# Side-chain requirements for a minibinder against a Frankiaceae PhoU domain

A surface that mixes hydrocarbon with charge poses a chemical problem: a binder must cover the nonpolar groups while leaving the polar ones a partner or access to water. The mostly helical site studied here, on a PhoU domain-containing protein from Frankiaceae, was such a surface, with aliphatic residues and tyrosines lying among arginines and acidic side chains.

Target sequence: MGDTSRLDAIAARLLTAERANRGVRHLANAAVEIGETVDTAGAVVILSEYRQAYREVHDVLTNGDPVDIVYLASRLDPS

Starting minibinder, 69 residues: SSDRERIIKKLRLKSDVILGLDEGESLEEALKKVAENNEDEEIREMAKKQLKEVQKMSKEEVERQKLFL

Predicted starting complex, target first:
Amino acid sequence: MGDTSRLDAIAARLLTAERANRGVRHLANAAVEIGETVDTAGAVVILSEYRQAYREVHDVLTNGDPVDIVYLASRLDPS
Amino acid sequence: SSDRERIIKKLRLKSDVILGLDEGESLEEALKKVAENNEDEEIREMAKKQLKEVQKMSKEEVERQKLFL
């Protein structure tokens, strides 16, 4: 648990990015249904942040100790 | 224990696919790479299942699916 503040930050960024991504998806689907276009500038920023968050997760999954991996997983998918 | 390990395997699959997309691979290409090359049999099988679903999708459906990964 020596580095839990870093892991908490990674989890918070991913959860925030996933919520924003879900919002963009909802708006994109609604726009398609009424024949409108989606504001692409905002969507590009959100998608970029989403992918950056997953790069950080990938680093932990690849290079992290098993304890850190288990902790991150519990933050991202609490059952 | 096994539930936690399954969650970790799902995260490994998702993160690998997203990194492939970030490198310019199509969703199909990224899934094929994991299905063929990942060391873990369960992760390979999850990738193969998702690949089969992606191969049935239209281009528009694939672009929306990328937002869910």

Every structure and binding outcome described here was computed rather than measured. Each variant carried a single replacement in the incumbent, the best design up to that point, and was judged against it.

## 1. F68E

The replacement F68E, in the binder's fourth helix, was predicted to impair binding. Phe68 had rested against target Arg25, whereas the variant could not be placed on the target with confidence. Although glutamate can pair with arginine, the result suggested that the ring's broad surface mattered more than a complementary charge. The starting design remained the incumbent.

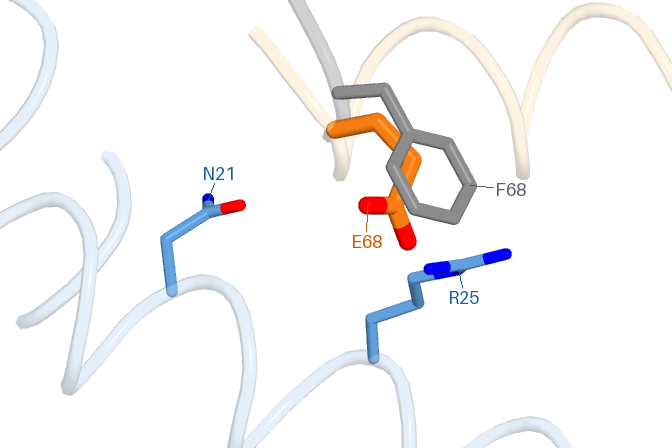
F68E laid onto the earlier design's pose near target Asn21 and Arg25, with the old side chain gray, the new one orange and target residues blue. The close-ups each come from a single predicted structure, whose polar contacts are dashed; a bond that most other predictions lack is treated as absent in the text.

## 2. I7F

I7F, in the first helix, was far superior by the score and was carried forward. Ile7 had touched only target Asp77, while Phe7 also reached Ala73 and Leu76. The larger ring probably covered nonpolar surface that isoleucine could not. Nearby, binder Arg4 left target Val70 for Ala73 and a salt bridge with Asp77, and binder Leu11 gained contact with target Val57.

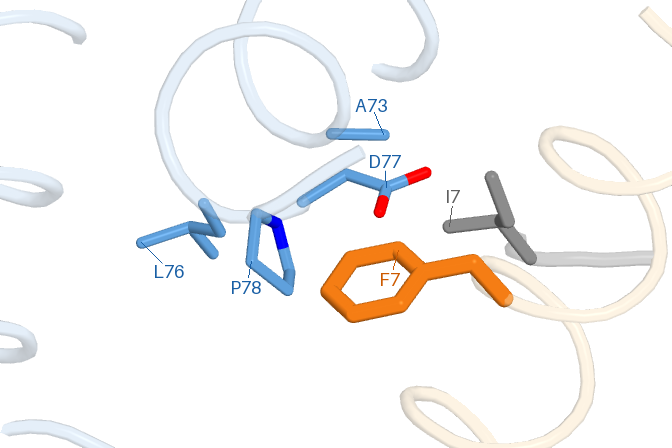
I7F beside target Ala73, Leu76, Asp77 and Pro78.

## 3. D3R

Predicted binding was essentially unchanged by D3R, early in the first helix, and the incumbent stood. Asp3 had made no consistent contact. Arg3 formed a salt bridge with target Asp77, but binder Arg4 lost its own, so one arginine apparently just took over from another.

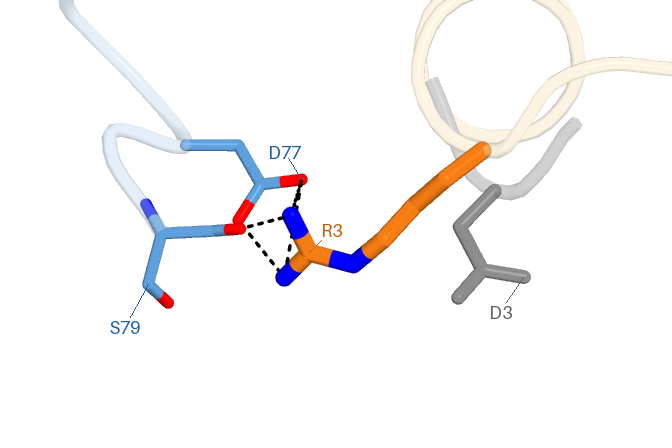
D3R with target Asp77 and Ser79.

## 4. R12K

R12K, in the first helix, was neither superior nor inferior by the score and was not kept. Lysine still lay against target Leu61 but lacked the arginine's hydrogen bond to that residue's backbone. New contacts from binder Ile8 to target Val70 and binder Ser15 to target Tyr54 may have compensated.

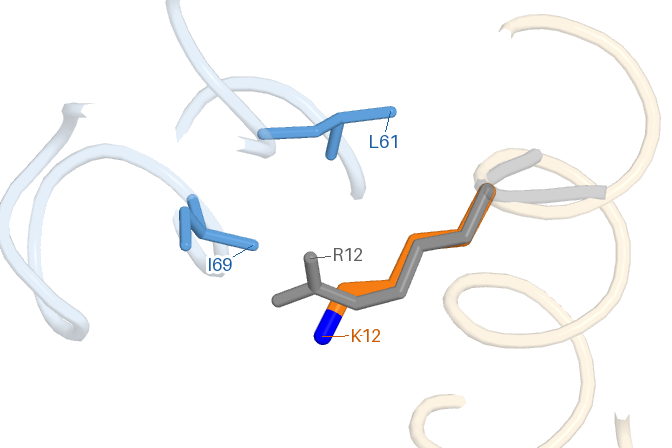
R12K near target Leu61 and Ile69.

## 5. L69F

At the binder's C terminus, L69F was predicted to improve binding and entered the incumbent. Leu69 had only grazed target Tyr50, whereas Phe69 hydrogen-bonded to it through the backbone, and binder Ile18 also met that tyrosine. Binder Leu11 lost contact with target Tyr54, while target Arg51 lost its packing with binder Leu21 and its salt bridge with binder Asp22. Since the new bond did not involve the ring, the benefit may have come from a reseated terminus.

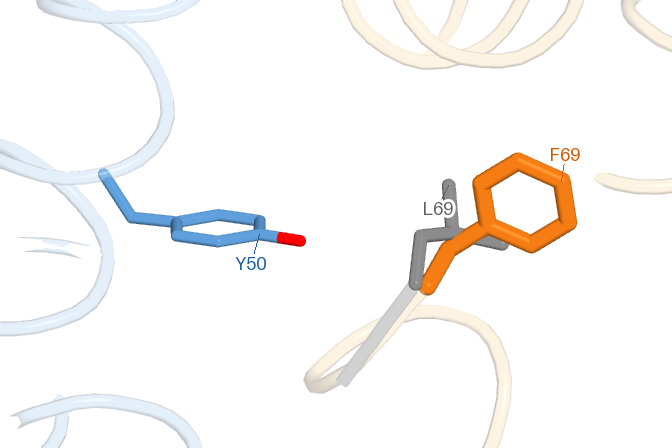
L69F beside target Tyr50.

## 6. E23K

The charge reversal E23K, in the first helix, left the score about level and was set aside. Neither side chain engaged the target steadily, which plausibly explained the indifference. Neighbouring binder Asp22 ceased to lie against target Arg51, at no evident cost.

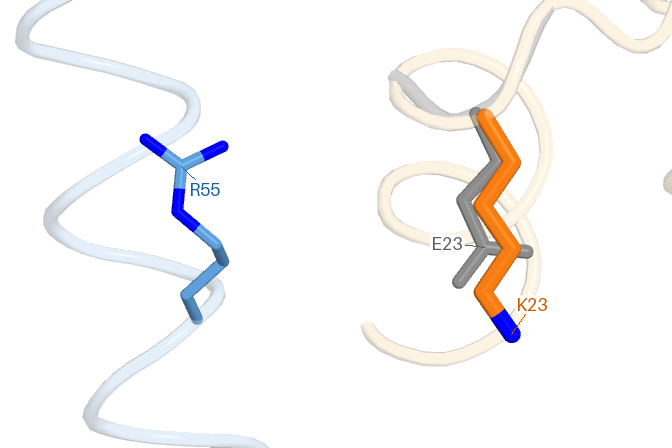
E23K with target Arg55.

## 7. L19V

The first-helix variant L19V was superior by the score and became the incumbent. Like leucine, valine lay against target Arg55 and His58. Binder Glu23 now formed a salt bridge with that arginine, while binder Arg12 lost its packing against target Leu61. The shorter side chain may have made room for the charged pair while preserving the nonpolar contact.

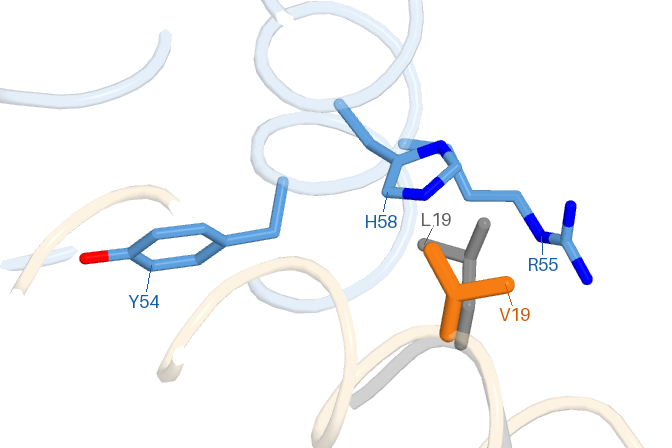
L19V among target Tyr54, Arg55 and His58.

## 8. L11F

L11F, midway along the first helix, was predicted to impair binding severely and was rejected. Leu11 had nestled among target Val57, Leu61 and Leu76, but no reliable arrangement of the complex emerged with phenylalanine. This aliphatic hollow probably could not accommodate a wider, rigid ring, although the uncertain model could not establish a clash.

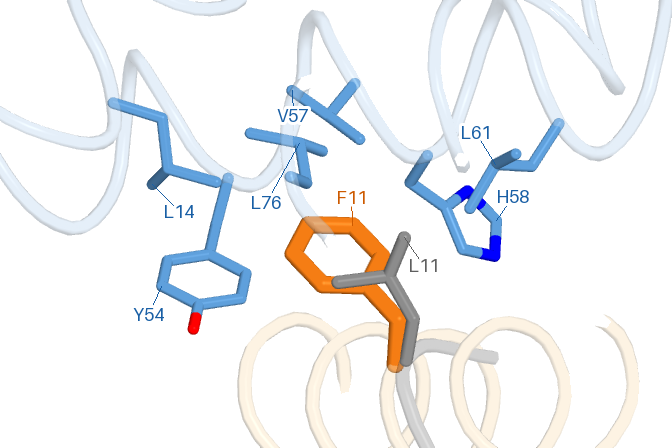
L11F with target Leu14, Tyr54, Val57, His58, Leu61 and Leu76.

## 9. F68Y

F68Y, in the fourth helix, made little difference to predicted binding, so phenylalanine stayed. Tyrosine preserved both the packing and the backbone hydrogen bond with target Arg25, and exchanged contacts with Val24 and Ala28 for a hydrogen bond to Asn29. Taken with F68E, this suggested that the aromatic ring was the useful feature and the hydroxyl optional.

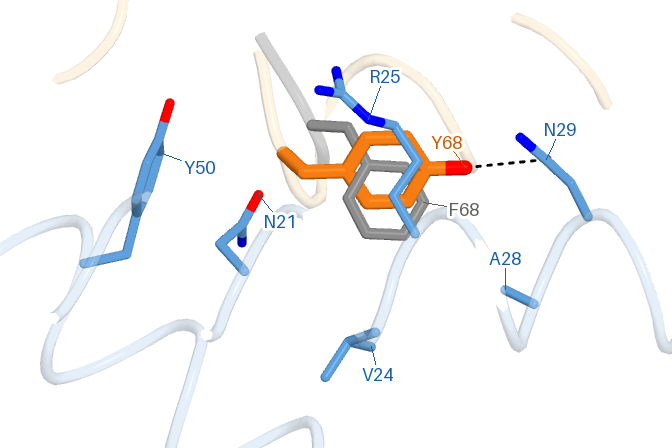
F68Y near target Val24, Arg25, Ala28 and Asn29.

## 10. Q65A

By the score, the fourth-helix variant Q65A was comparable to the incumbent, which was retained. Neither glutamine nor alanine had a persistent partner on the target, so removing the amide presumably took nothing from the interface.

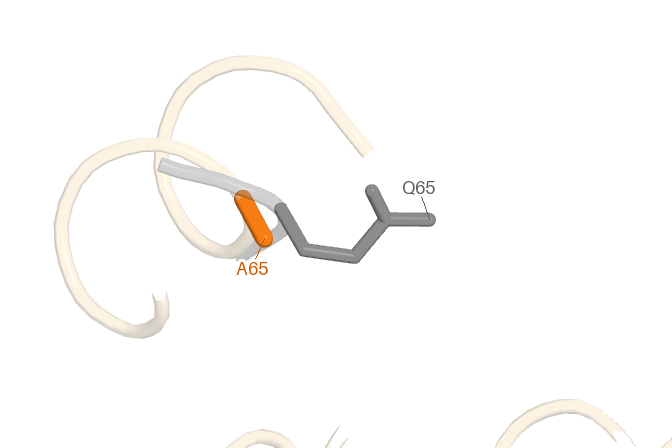
Q65A, with no target residue close enough to be drawn.

## 11. I18M

I18M, in the first helix, was inferior by the score and was discarded. Methionine touched the same target residues as isoleucine: Tyr50, Arg51 and Tyr54. Binder Lys14 lost its salt bridge with target Glu18, although binder Arg12 and Leu21 gained packing against target Leu61 and Arg51, respectively. The contacts offered no clear cause, but a flexible, unbranched chain may have fitted less snugly than a β-branched one.

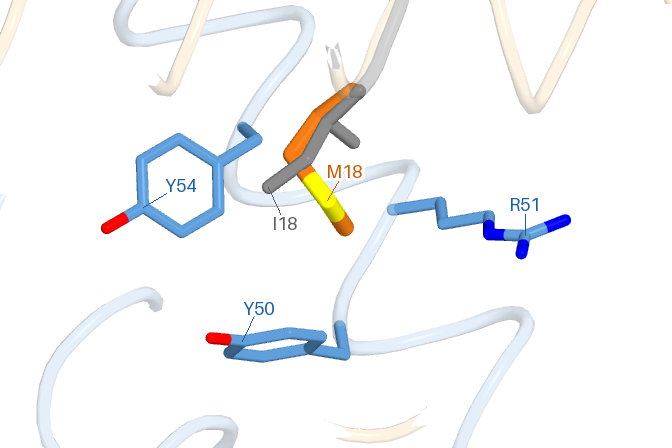
I18M against target Tyr50, Arg51 and Tyr54.

## 12. R4L

R4L, near the start of the first helix, had no appreciable effect on predicted binding and was not adopted. Leucine still touched target Ala73 and Asp77 but gave up Ser74 and the salt bridge, while binder Phe7 reached target Pro78. The pairing of binder Lys14 with target Glu18 also disappeared, which argued against that loss alone explaining I18M.

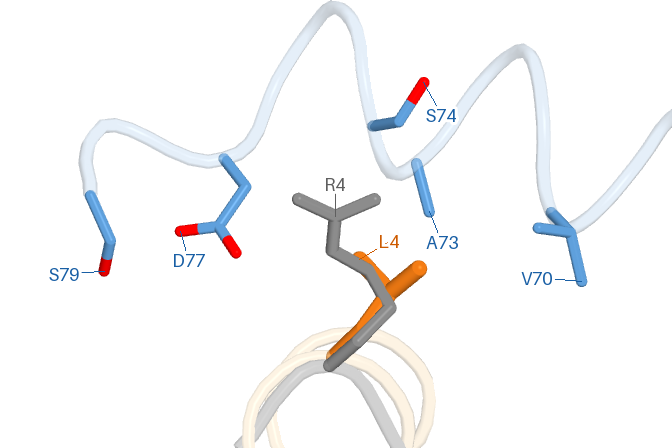
R4L near target Val70, Ala73, Ser74 and Asp77.

## 13. R4I

At the same position, R4I scored on a par with the incumbent and did not displace it. Isoleucine kept the contacts with target Ala73 and Ser74 but not Asp77, and binder Phe7 again met target Pro78. Nonpolar packing seemed an adequate substitute for the salt bridge, as it can be where water weakens an exposed ion pair.

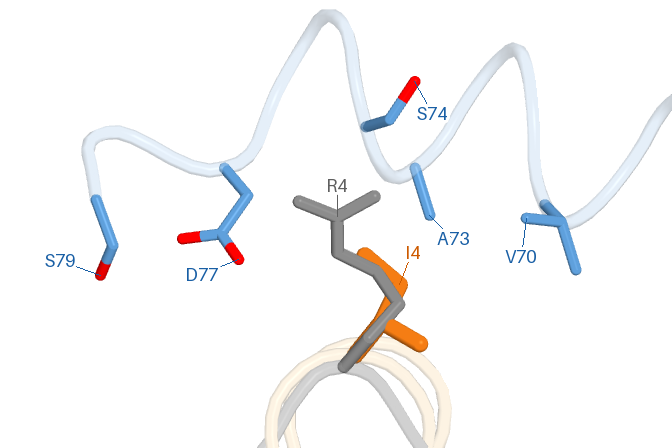
R4I beside target Val70, Ala73, Ser74 and Asp77.

## 14. I18V

The first-helix replacement I18V was predicted neither to improve nor to impair binding, and isoleucine was retained. Despite being smaller, valine maintained the contacts with target Tyr50, Arg51 and Tyr54. Because it shares the β-branching that methionine lacks, shape appeared to matter more here than length.

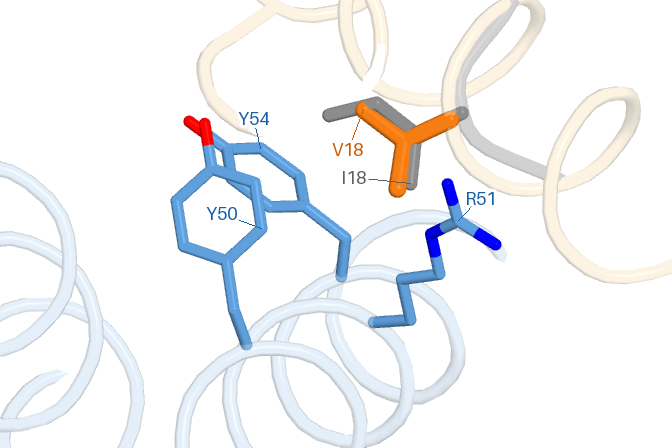
I18V with target Tyr50, Arg51 and Tyr54.

## 15. L67F

L67F, in the fourth helix, scarcely moved the score and was not carried forward. Leu67 had leaned on target Leu47, and phenylalanine extended this contact to Ala43. There seemed to be room for a ring, but covering the extra surface brought no clear advantage.

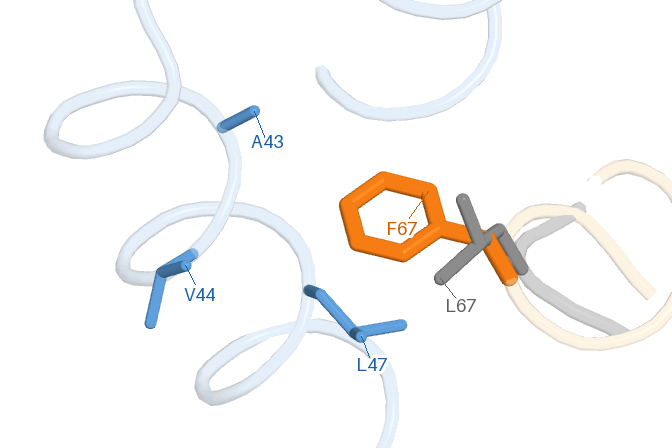
L67F near target Ala43, Val44 and Leu47.

## 16. R4E

Reversing a first-helix charge with R4E left predicted binding much the same, and arginine stayed. Glutamate lay against target Val70, abandoning Ala73, Ser74 and the salt bridge with Asp77. It may have escaped repulsion by turning away from the aspartate. Together with R4L and R4I, this pointed to a permissive position.

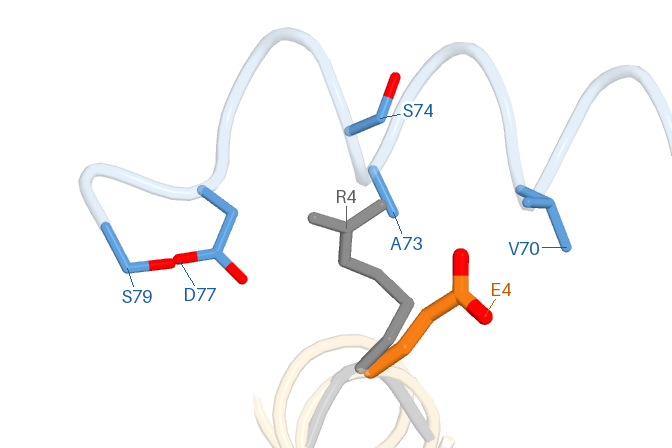
R4E with target Val70, Ala73, Ser74 and Asp77.

## 17. I8R

The first-helix variant I8R was roughly equivalent by the score, leaving the incumbent in place. Arginine kept contact with target Ala73 and traded Ile69 for Val70, plausibly through its aliphatic stem. Binder Arg4 lost its packing against the target, but binder Phe7, Leu11 and Arg12 gained packing against target Pro78, Ala73 and Leu61, respectively. These shifts may have cancelled out.

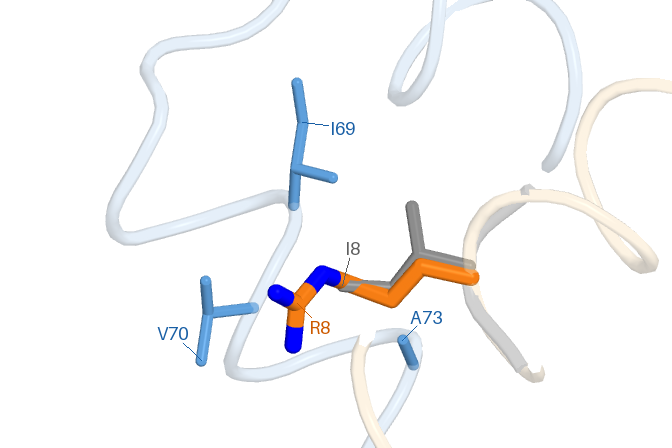
I8R beside target Ile69, Val70 and Ala73.

## 18. D22T

D22T, late in the first helix, was about neutral for predicted binding and was not retained. Asp22 had lain against target Arg51 and formed a salt bridge with Arg55, whereas threonine merely brushed Arg51. The adjacent binder Glu23, also paired with target Arg55, may have made the aspartate dispensable.

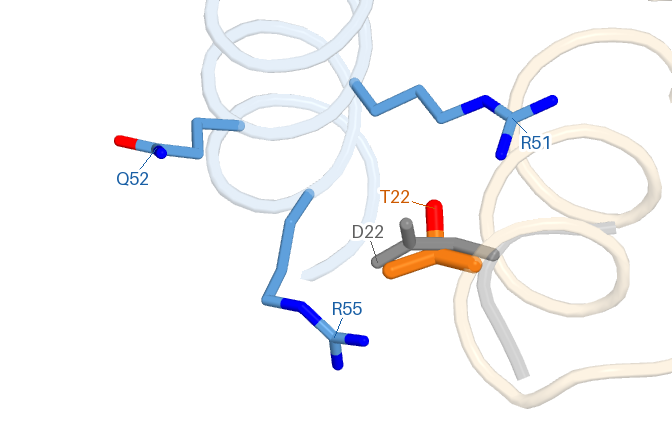
D22T near target Arg51, Gln52 and Arg55.

## The resulting design

The best design overall combined I7F, L69F and L19V, and was far superior to the starting design by the score. Its interface was modelled with confidence.

Final sequence: SSDRERFIKKLRLKSDVIVGLDEGESLEEALKKVAENNEDEEIREMAKKQLKEVQKMSKEEVERQKLFF

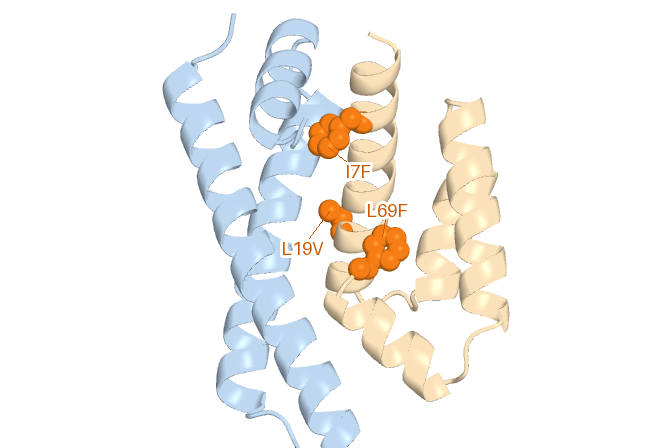
The whole final complex, with the target pale blue, the binder pale orange and the side chains changed by I7F, L19V and L69F as orange spheres.

## What the target wanted from a binder

The predictions favored a first helix with nonpolar side chains matched in size and shape to each patch. Binder Phe7 covered target Ala73, Leu76 and Asp77, while binder Leu11 fitted among target Val57, Leu61 and Leu76. Binder position 18 suited β-branched isoleucine or valine against target Tyr50, Arg51 and Tyr54, and position 19 did better with valine than leucine beside target Arg55 and His58. At the binder's other end, the models favored an aromatic ring at 68 against target Arg25. They also preferred phenylalanine to leucine at 69, although that residue was not among the final design's steady contacts.

Polar contacts accompanied this packing: binder Lys14 met target Glu18 and Tyr50, binder Asp16 met target His58, and binder Asp22 and Glu23 met target Arg55. Lys14 and Asp16 were never replaced, so their importance remained untested. Binder positions 3, 4, 8, 12, 22, 65 and 67 tolerated the replacements tried, as did 23 before its salt bridge formed, and an individual ion pair was a poor guide to outcome. The choices to avoid, according to the predictions, were glutamate in place of the ring at 68, methionine at 18 and, above all, phenylalanine in place of leucine at 11.